Scientist: What surface does this nanobody cover on its target, a bacterial phosphohydrolase?

The target sequence is: MTEPKQGWFQTSTGTQFTLPNFNPRLIDIEDIAHALSQQCRFNGHTWNFYSVAEHSVRVSKEVPVEDRLWGLLHDASEAYLGDVVKPLKVLLPDYQKMEDDLMRVICGVFDLPSRMPESVKRADLVLLATERRDMTFDLDSNNVAVWDDLVGVDPLVGRISSWSYIEAKQRFLQRFEELT

The starting nanobody is: QVQLVESGGGSVQAGGSLRLSCAASGRTIRLVNMAWFRQAPGKERENVAVIRGYTGRTYYAESVKGRFTISRDNAKNTVYLQMNSLKPEDTAVYYCAAEELNADKTYGPSDFDYWGQGTQVTVSS

Co-folded model of the target and the binder:
Amino acid sequence: MTEPKQGWFQTSTGTQFTLPNFNPRLIDIEDIAHALSQQCRFNGHTWNFYSVAEHSVRVSKEVPVEDRLWGLLHDASEAYLGDVVKPLKVLLPDYQKMEDDLMRVICGVFDLPSRMPESVKRADLVLLATERRDMTFDLDSNNVAVWDDLVGVDPLVGRISSWSYIEAKQRFLQRFEELT
Amino acid sequence: QVQLVESGGGSVQAGGSLRLSCAASGRTIRLVNMAWFRQAPGKERENVAVIRGYTGRTYYAESVKGRFTISRDNAKNTVYLQMNSLKPEDTAVYYCAAEELNADKTYGPSDFDYWGQGTQVTVSS
Repeated sequence: MTEPKQGWFQTSTGTQFTLPNFNPRLIDIEDIAHALSQQCRFNGHTWNFYSVAEHSVRVSKEVPVEDRLWGLLHDASEAYLGDVVKPLKVLLPDYQKMEDDLMRVICGVFDLPSRMPESVKRADLVLLATERRDMTFDLDSNNVAVWDDLVGVDPLVGRISSWSYIEAKQRFLQRFEELT
Repeated sequence: QVQLVESGGGSVQAGGSLRLSCAASGRTIRLVNMAWFRQAPGKERENVAVIRGYTGRTYYAESVKGRFTISRDNAKNTVYLQMNSLKPEDTAVYYCAAEELNADKTYGPSDFDYWGQGTQVTVSS
């Protein structure tokens, strides 16, 4: 079997990040924070800008102390691979494998258990419910689509007022420093 | 390239204490895993303690647990080994070492990329 050729792209710190064989020595928290702060949640279909970095900080605040770093970094692979909506990702098994492989590498670099804690999975759903309430359009007169994953999930009490990409990067890095 | 310079070695009586320092340059110590190794005469180099880069999580050889503490000062880019309750079998050349961050948690000498020149620790009865 021939192996796929290594490709690469330049990250915000100037690193030549290679794929599909991921080198853990190329993982950099500054690149993660920078990229996630400029990536829109919901493929950009929120009514106002809302970043993956902001989502990540908010998830980290909803889990027990031992899981907070996992919560902050749970979408860190997207800093390098981008976000792909679930219906498309299902059609792209090589992408799913690369995403899983990269997240495993990231976990090793940051001393995280390789499996996502149940608390992080639950907090991610709570934030999804909260974000749907606060960041997506309410179309009551047109019957809002049922989000099956959110059945029985209560959003947070507080309302989200989203951050700029500059503030999101700053808060992500600050949170990382607090948790390490 | 990472450069490592050890200091603080010397002679001490059994039961005493020493503190080793490892000044690093060329890379911030948060971006590498740092370790102390030792090599007694006629023996293979063995890992004593590790401090992982981003998290600062520490690991110790069983023979030194409770007696030795690895620590760091990120502002000074320096790693320390506090050695308490020293025994004659702790006599060795102590080496500071660094490896690039990685997912593996094996800490043999072949896993480390950068080495200091070593400092002698002698513990007399």

Colleague: It covers a patch of helices and loops, where the target's hydrophobic I29, V109, F110 and F176 lie among charged R25, D28, D111 and E177. Numbering is sequential along each chain, with no antibody scheme. The structures, and every judgment of whether binding rises, falls or holds, are computed rather than measured.

Scientist: T55I in the binder's CDR2: good idea or bad idea for binding?

Colleague: Bad idea; predicted binding drops. Threonine rests against target F110 and D111 and hydrogen-bonds to D111. Isoleucine lacks the hydroxyl, which may be why this variant cannot be placed reliably.

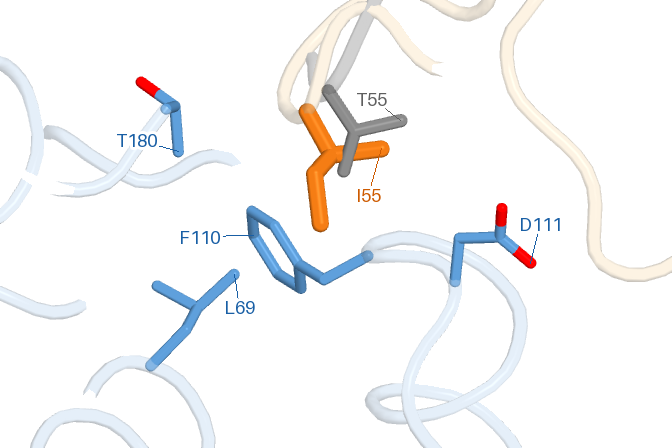
T55I near target F110 and D111, with the old side chain gray, the new one orange and target residues blue. Each close-up shows one of several predicted models, with close polar atoms joined by dashes; the text follows the consensus of the predictions, so the two can differ.

Scientist: What does R30Y, in CDR1, do to binding?

Colleague: It weakens predicted binding. Arginine forms a salt bridge with target E177 and a hydrogen bond to T180. With tyrosine no dependable pose emerges, perhaps because the charge pairing is gone.

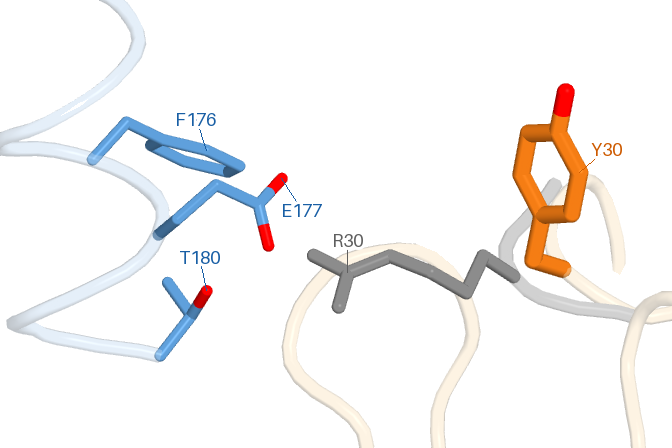
R30Y beside target F176, E177 and T180.

Scientist: If D113Q were built, would it beat the starting design?

Colleague: Probably not; they are predicted to be even. This CDR3 aspartate pairs with target R25, while glutamine makes no lasting contact, so that salt bridge seems dispensable. The starting design stays.

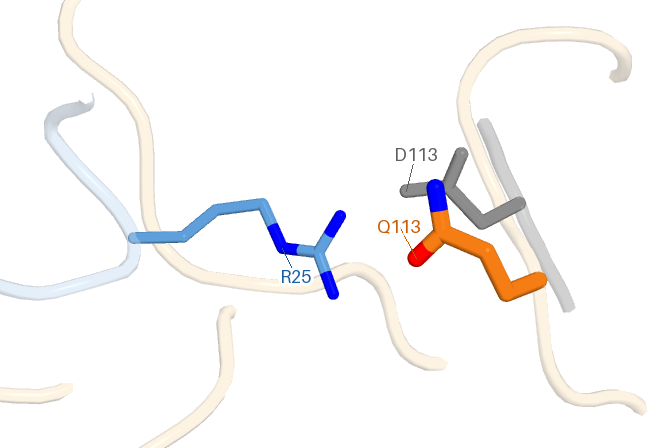
D113Q beside target R25.

Scientist: Is the Y54W variant a weaker or stronger partner?

Colleague: Far stronger, by prediction, and it becomes the best design so far. The CDR2 tyrosine lies against target I29, V109, F110 and F176 and hydrogen-bonds to the I29 backbone. Tryptophan covers D28, I29, F110 and F176 and bonds to the I27 backbone. Its larger ring plausibly fills this hydrophobic site better.

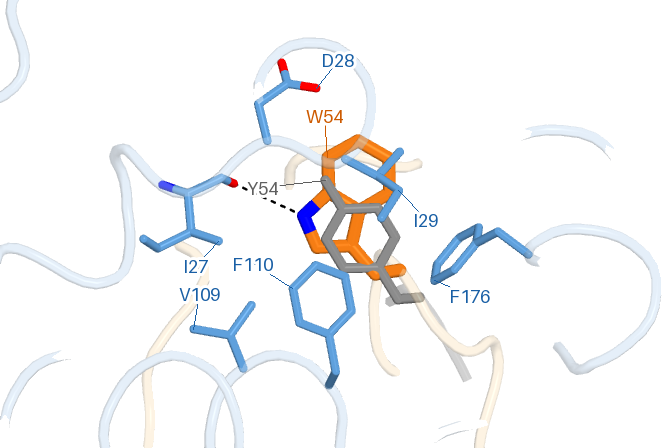
Y54W among target I27, D28, I29, F110 and F176.

Scientist: Would L31K, E99Q, L101Q and K105Y together count as affinity-maturing?

Colleague: Yes, computed affinity matures, and all four carry forward. In CDR1, K31 turns a glancing contact with target D28 into a salt bridge. In CDR3, Q101 settles against target V109, where leucine only brushed P24, R25 and I27. Y105 replaces a faint touch on target D111 with hydrogen bonds to D111 and the G108 backbone, and leans on G108. Position 99 stays unengaged. Binder E100 also gains a salt bridge to target R25, while W54 loses its backbone bond. No single mutation can take the credit.

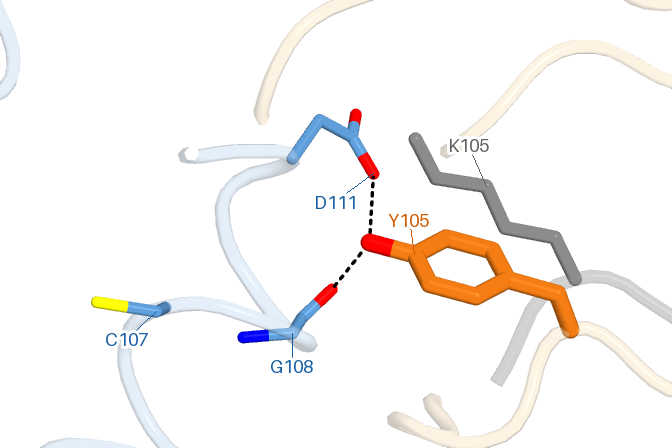
K105Y beside target C107, G108 and D111.

Scientist: Does A103L gain or lose affinity against that design?

Colleague: Neither; modelled affinity is conserved, and alanine stays. Leucine keeps this CDR3 position's contacts with target P24 and G108 and adds V105, while binder Q101 reaches P24. But binder R57 and Y105 lose packing, which may cancel the gain.

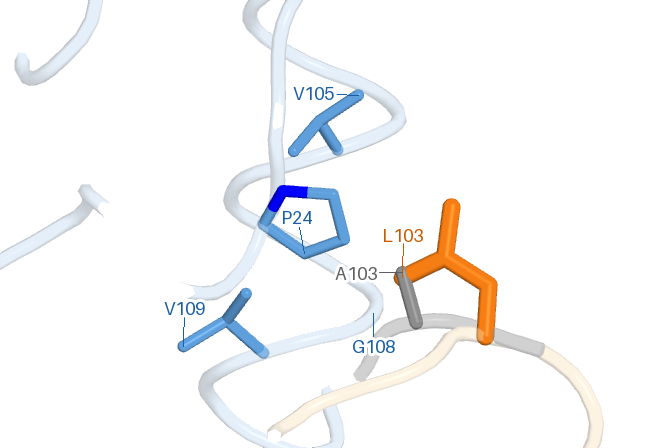
A103L among target P24, V105, G108 and V109.

Scientist: W54R, T55Y and R57Q together: good idea or bad?

Colleague: Bad; predicted binding drops sharply, with no trustworthy pose. The original CDR2 residues cover the target's hydrophobic patch and D111. Putting a charge on that patch and a bulky ring in threonine's place could both hurt.

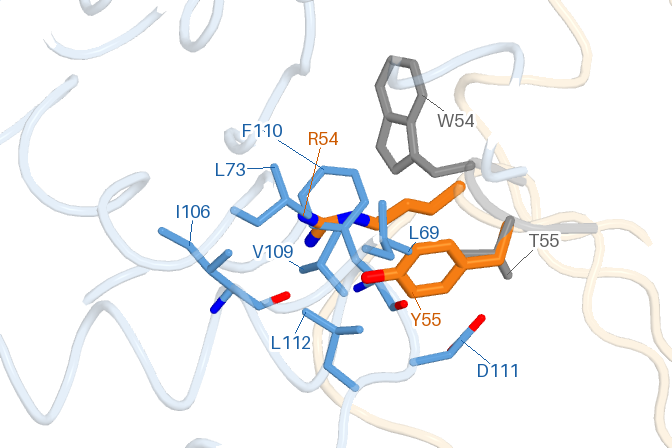
W54R and T55Y laid onto the earlier pose, near target V109, F110 and D111.

Scientist: What do T55N, E100Q and Y105D do to binding?

Colleague: They greatly weaken it in the prediction, and the binder's placement becomes uncertain. Beforehand, T55 and Y105 hydrogen-bond to target D111, and E100 pairs with target R25. An aspartate near D111 may be repelled, though its effect isn't isolated.

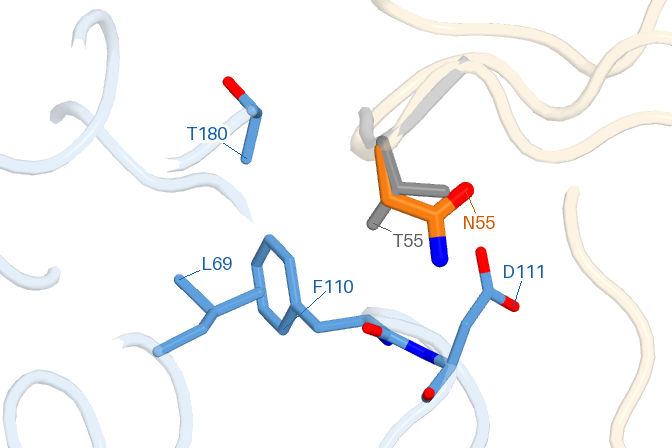
T55N laid onto the earlier pose, near target F110 and D111.

Scientist: Would an E100Y variant beat the best design so far?

Colleague: Probably not; they are computed to be level, so glutamate remains. Tyrosine gives up the salt bridge to target R25 but still lies against it, suggesting the charge is optional here.

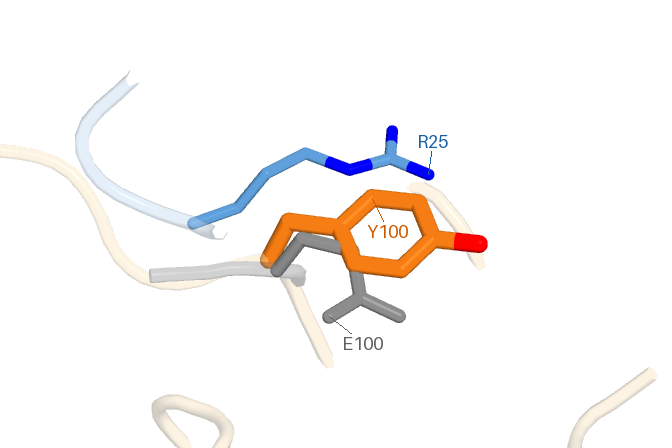
E100Y beside target R25.

Scientist: Is a variant with R30N, R52S, W54I and Q101L a weaker or stronger partner?

Colleague: Much weaker, the prediction says, and no convincing pose appears. Binder R52 normally forms a salt bridge with target D111 and bonds to the G108 backbone, R30 pairs with target E177, and Q101 touches target V109. Removing both arginines and the large ring at 54 probably strips away several anchors at once.

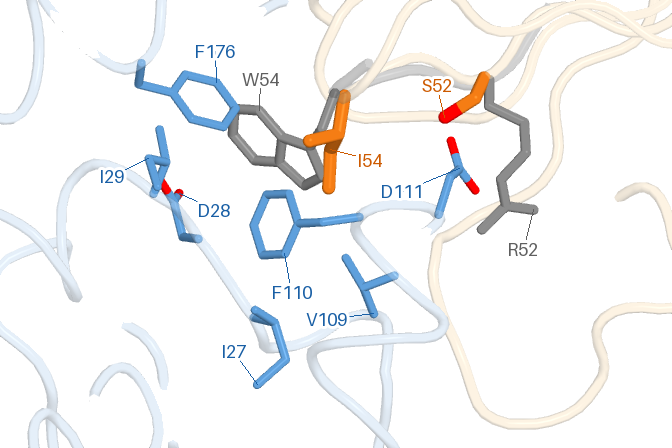
W54I and R52S laid onto the earlier pose, near target I29, F110, D111 and F176.

Scientist: Would Y59K, N102R and A103T mature affinity?

Colleague: Yes, predicted affinity rises, and all three are kept. T103 adds target V105 to alanine's contacts, and binder Q101 gains target P24. K59 loses tyrosine's faint touch on target D111, position 102 still only grazes the target, and binder Y105 loses its hydrogen bond to D111. Since A103L made similar gains without benefit, the contacts don't fully explain this.

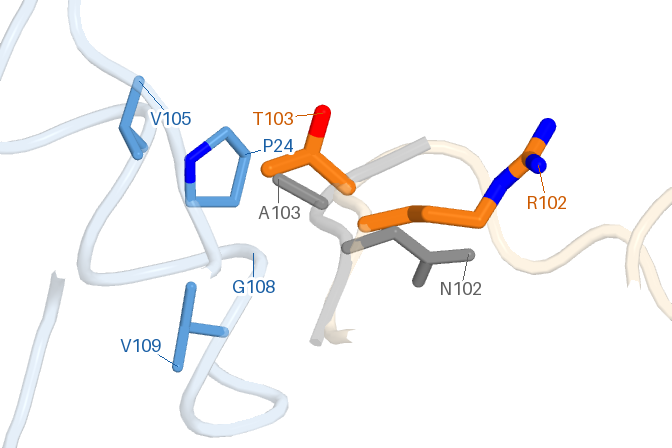
A103T and N102R near target P24, V105, G108 and V109.

Scientist: Does a variant with E100L, Q101L and T103P gain or lose affinity?

Colleague: It loses a great deal of modelled affinity. L100 still meets target R25, and L101 even adds packing and a backbone hydrogen bond there. But proline keeps only target P24, dropping V105 and G108, and binder Y105 comes off target D111. Proline's rigid backbone may distort CDR3.

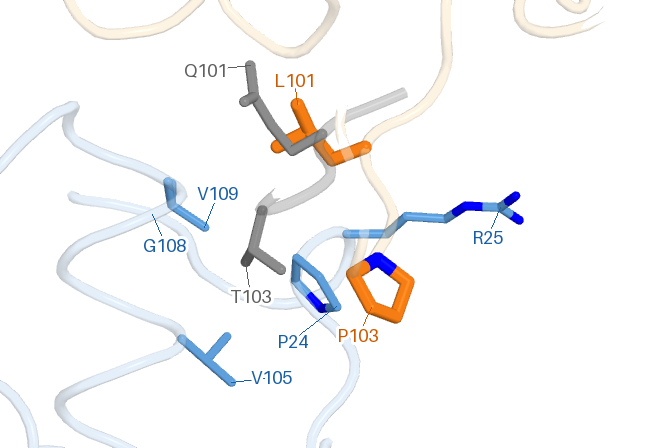
Q101L and T103P near target P24, R25, V105 and G108.

Scientist: Is T55G a good idea or a bad one?

Colleague: Bad; predicted binding falls steeply. Glycine only skims target V109, F110 and D111, without threonine's packing or hydrogen bond, and binder Y105 loses packing too. Taken with T55I, this suggests the site needs both a small side chain and its hydroxyl.

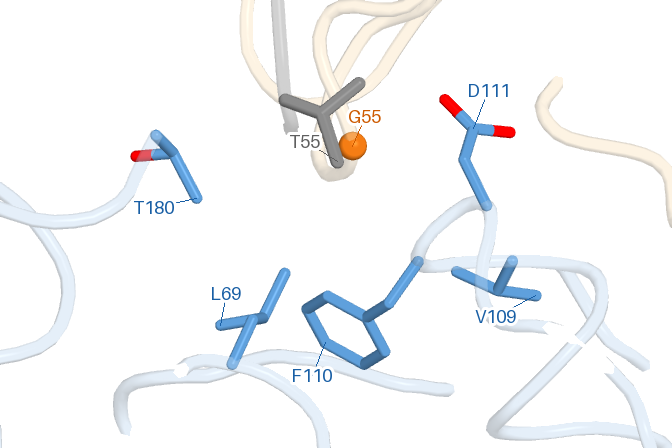
T55G near target V109, F110 and D111.

Scientist: What do R57Y, Q101Y, T103N and Y105K do to binding?

Colleague: Nothing notable; computed binding holds steady, and they aren't adopted. Y57 loses arginine's backbone bond and packing at target D111, and N103 retains only target P24. Y101 preserves glutamine's contacts. K105 trades target G108 for a salt bridge with D111, and binder W54 gains target V109, which may compensate.

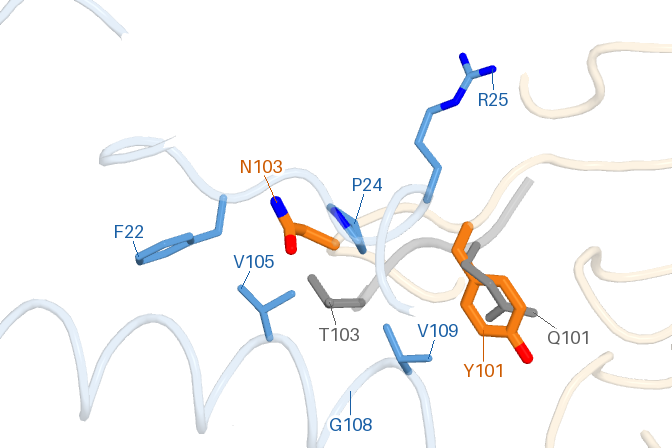
Q101Y and T103N near target P24, V105, G108 and V109.

Scientist: If W54M were built, would it outdo the best design so far?

Colleague: Probably not; it is expected to fall far short. Methionine touches target V109 and F110 but gives up D28, I29 and F176. CDR3 contacts also shuffle, and new hydrogen bonds there apparently cannot replace the broad ring.

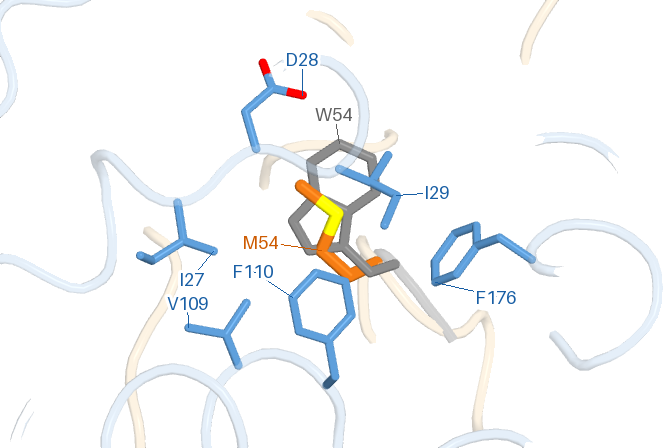
W54M among target D28, I29, V109, F110 and F176.

Scientist: Do W54I, R57K and Y105R make a weaker or stronger partner?

Colleague: Far weaker, as modelled. K57 retains arginine's contacts, and R105 forms a salt bridge with target D111. However, I54 reaches only target F110 and F176, and binder Q101 and T103 each lose some packing. Given W54M, the missing tryptophan is the likeliest cause.

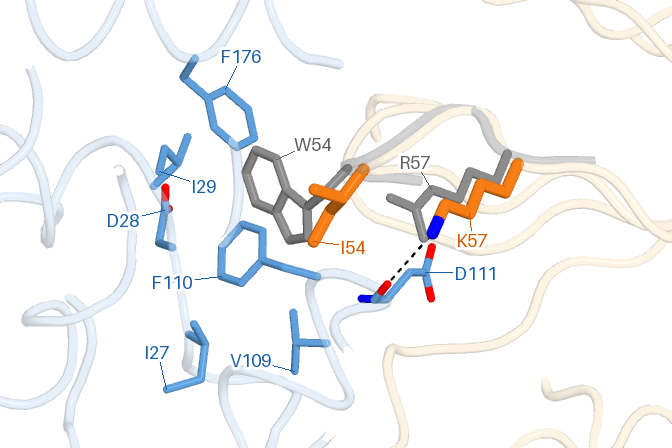
W54I and R57K near target I29, F110, D111 and F176.

Scientist: Which design comes out best overall?

Colleague: The one carrying L31K, Y54W, Y59K, E99Q, L101Q, N102R, A103T and K105Y. It is predicted to bind far better than the start, with a confidently modelled interface.

Its sequence is: QVQLVESGGGSVQAGGSLRLSCAASGRTIRKVNMAWFRQAPGKERENVAVIRGWTGRTKYAESVKGRFTISRDNAKNTVYLQMNSLKPEDTAVYYCAAQEQRTDYTYGPSDFDYWGQGTQVTVSS

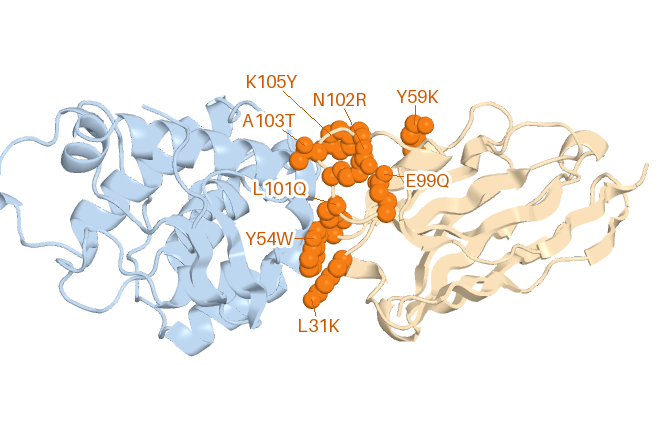
The final complex, with the target pale blue, the binder pale orange and side chains that differ from the start as orange spheres.

Scientist: So what does this target want from a binder?

Colleague: The predictions favor tryptophan at binder position 54, spanning target I29, F110 and F176, with threonine at 55 hydrogen-bonding to target D111. They favor positive residues facing the target's acids: R30 at E177 and, though never changed alone, K31 at D28 and R52 at D111.

CDR3 appears more forgiving. Q101, T103 and Y105 cover the target around P24 and G108, but some alternatives hold level, and salt bridges to target R25 seem optional. The predictions argue against smaller or charged residues at 54, replacing T55, or exchanging R30 for tyrosine. Proline at 103 and aspartate at 105 also look risky, though each appears only alongside other mutations.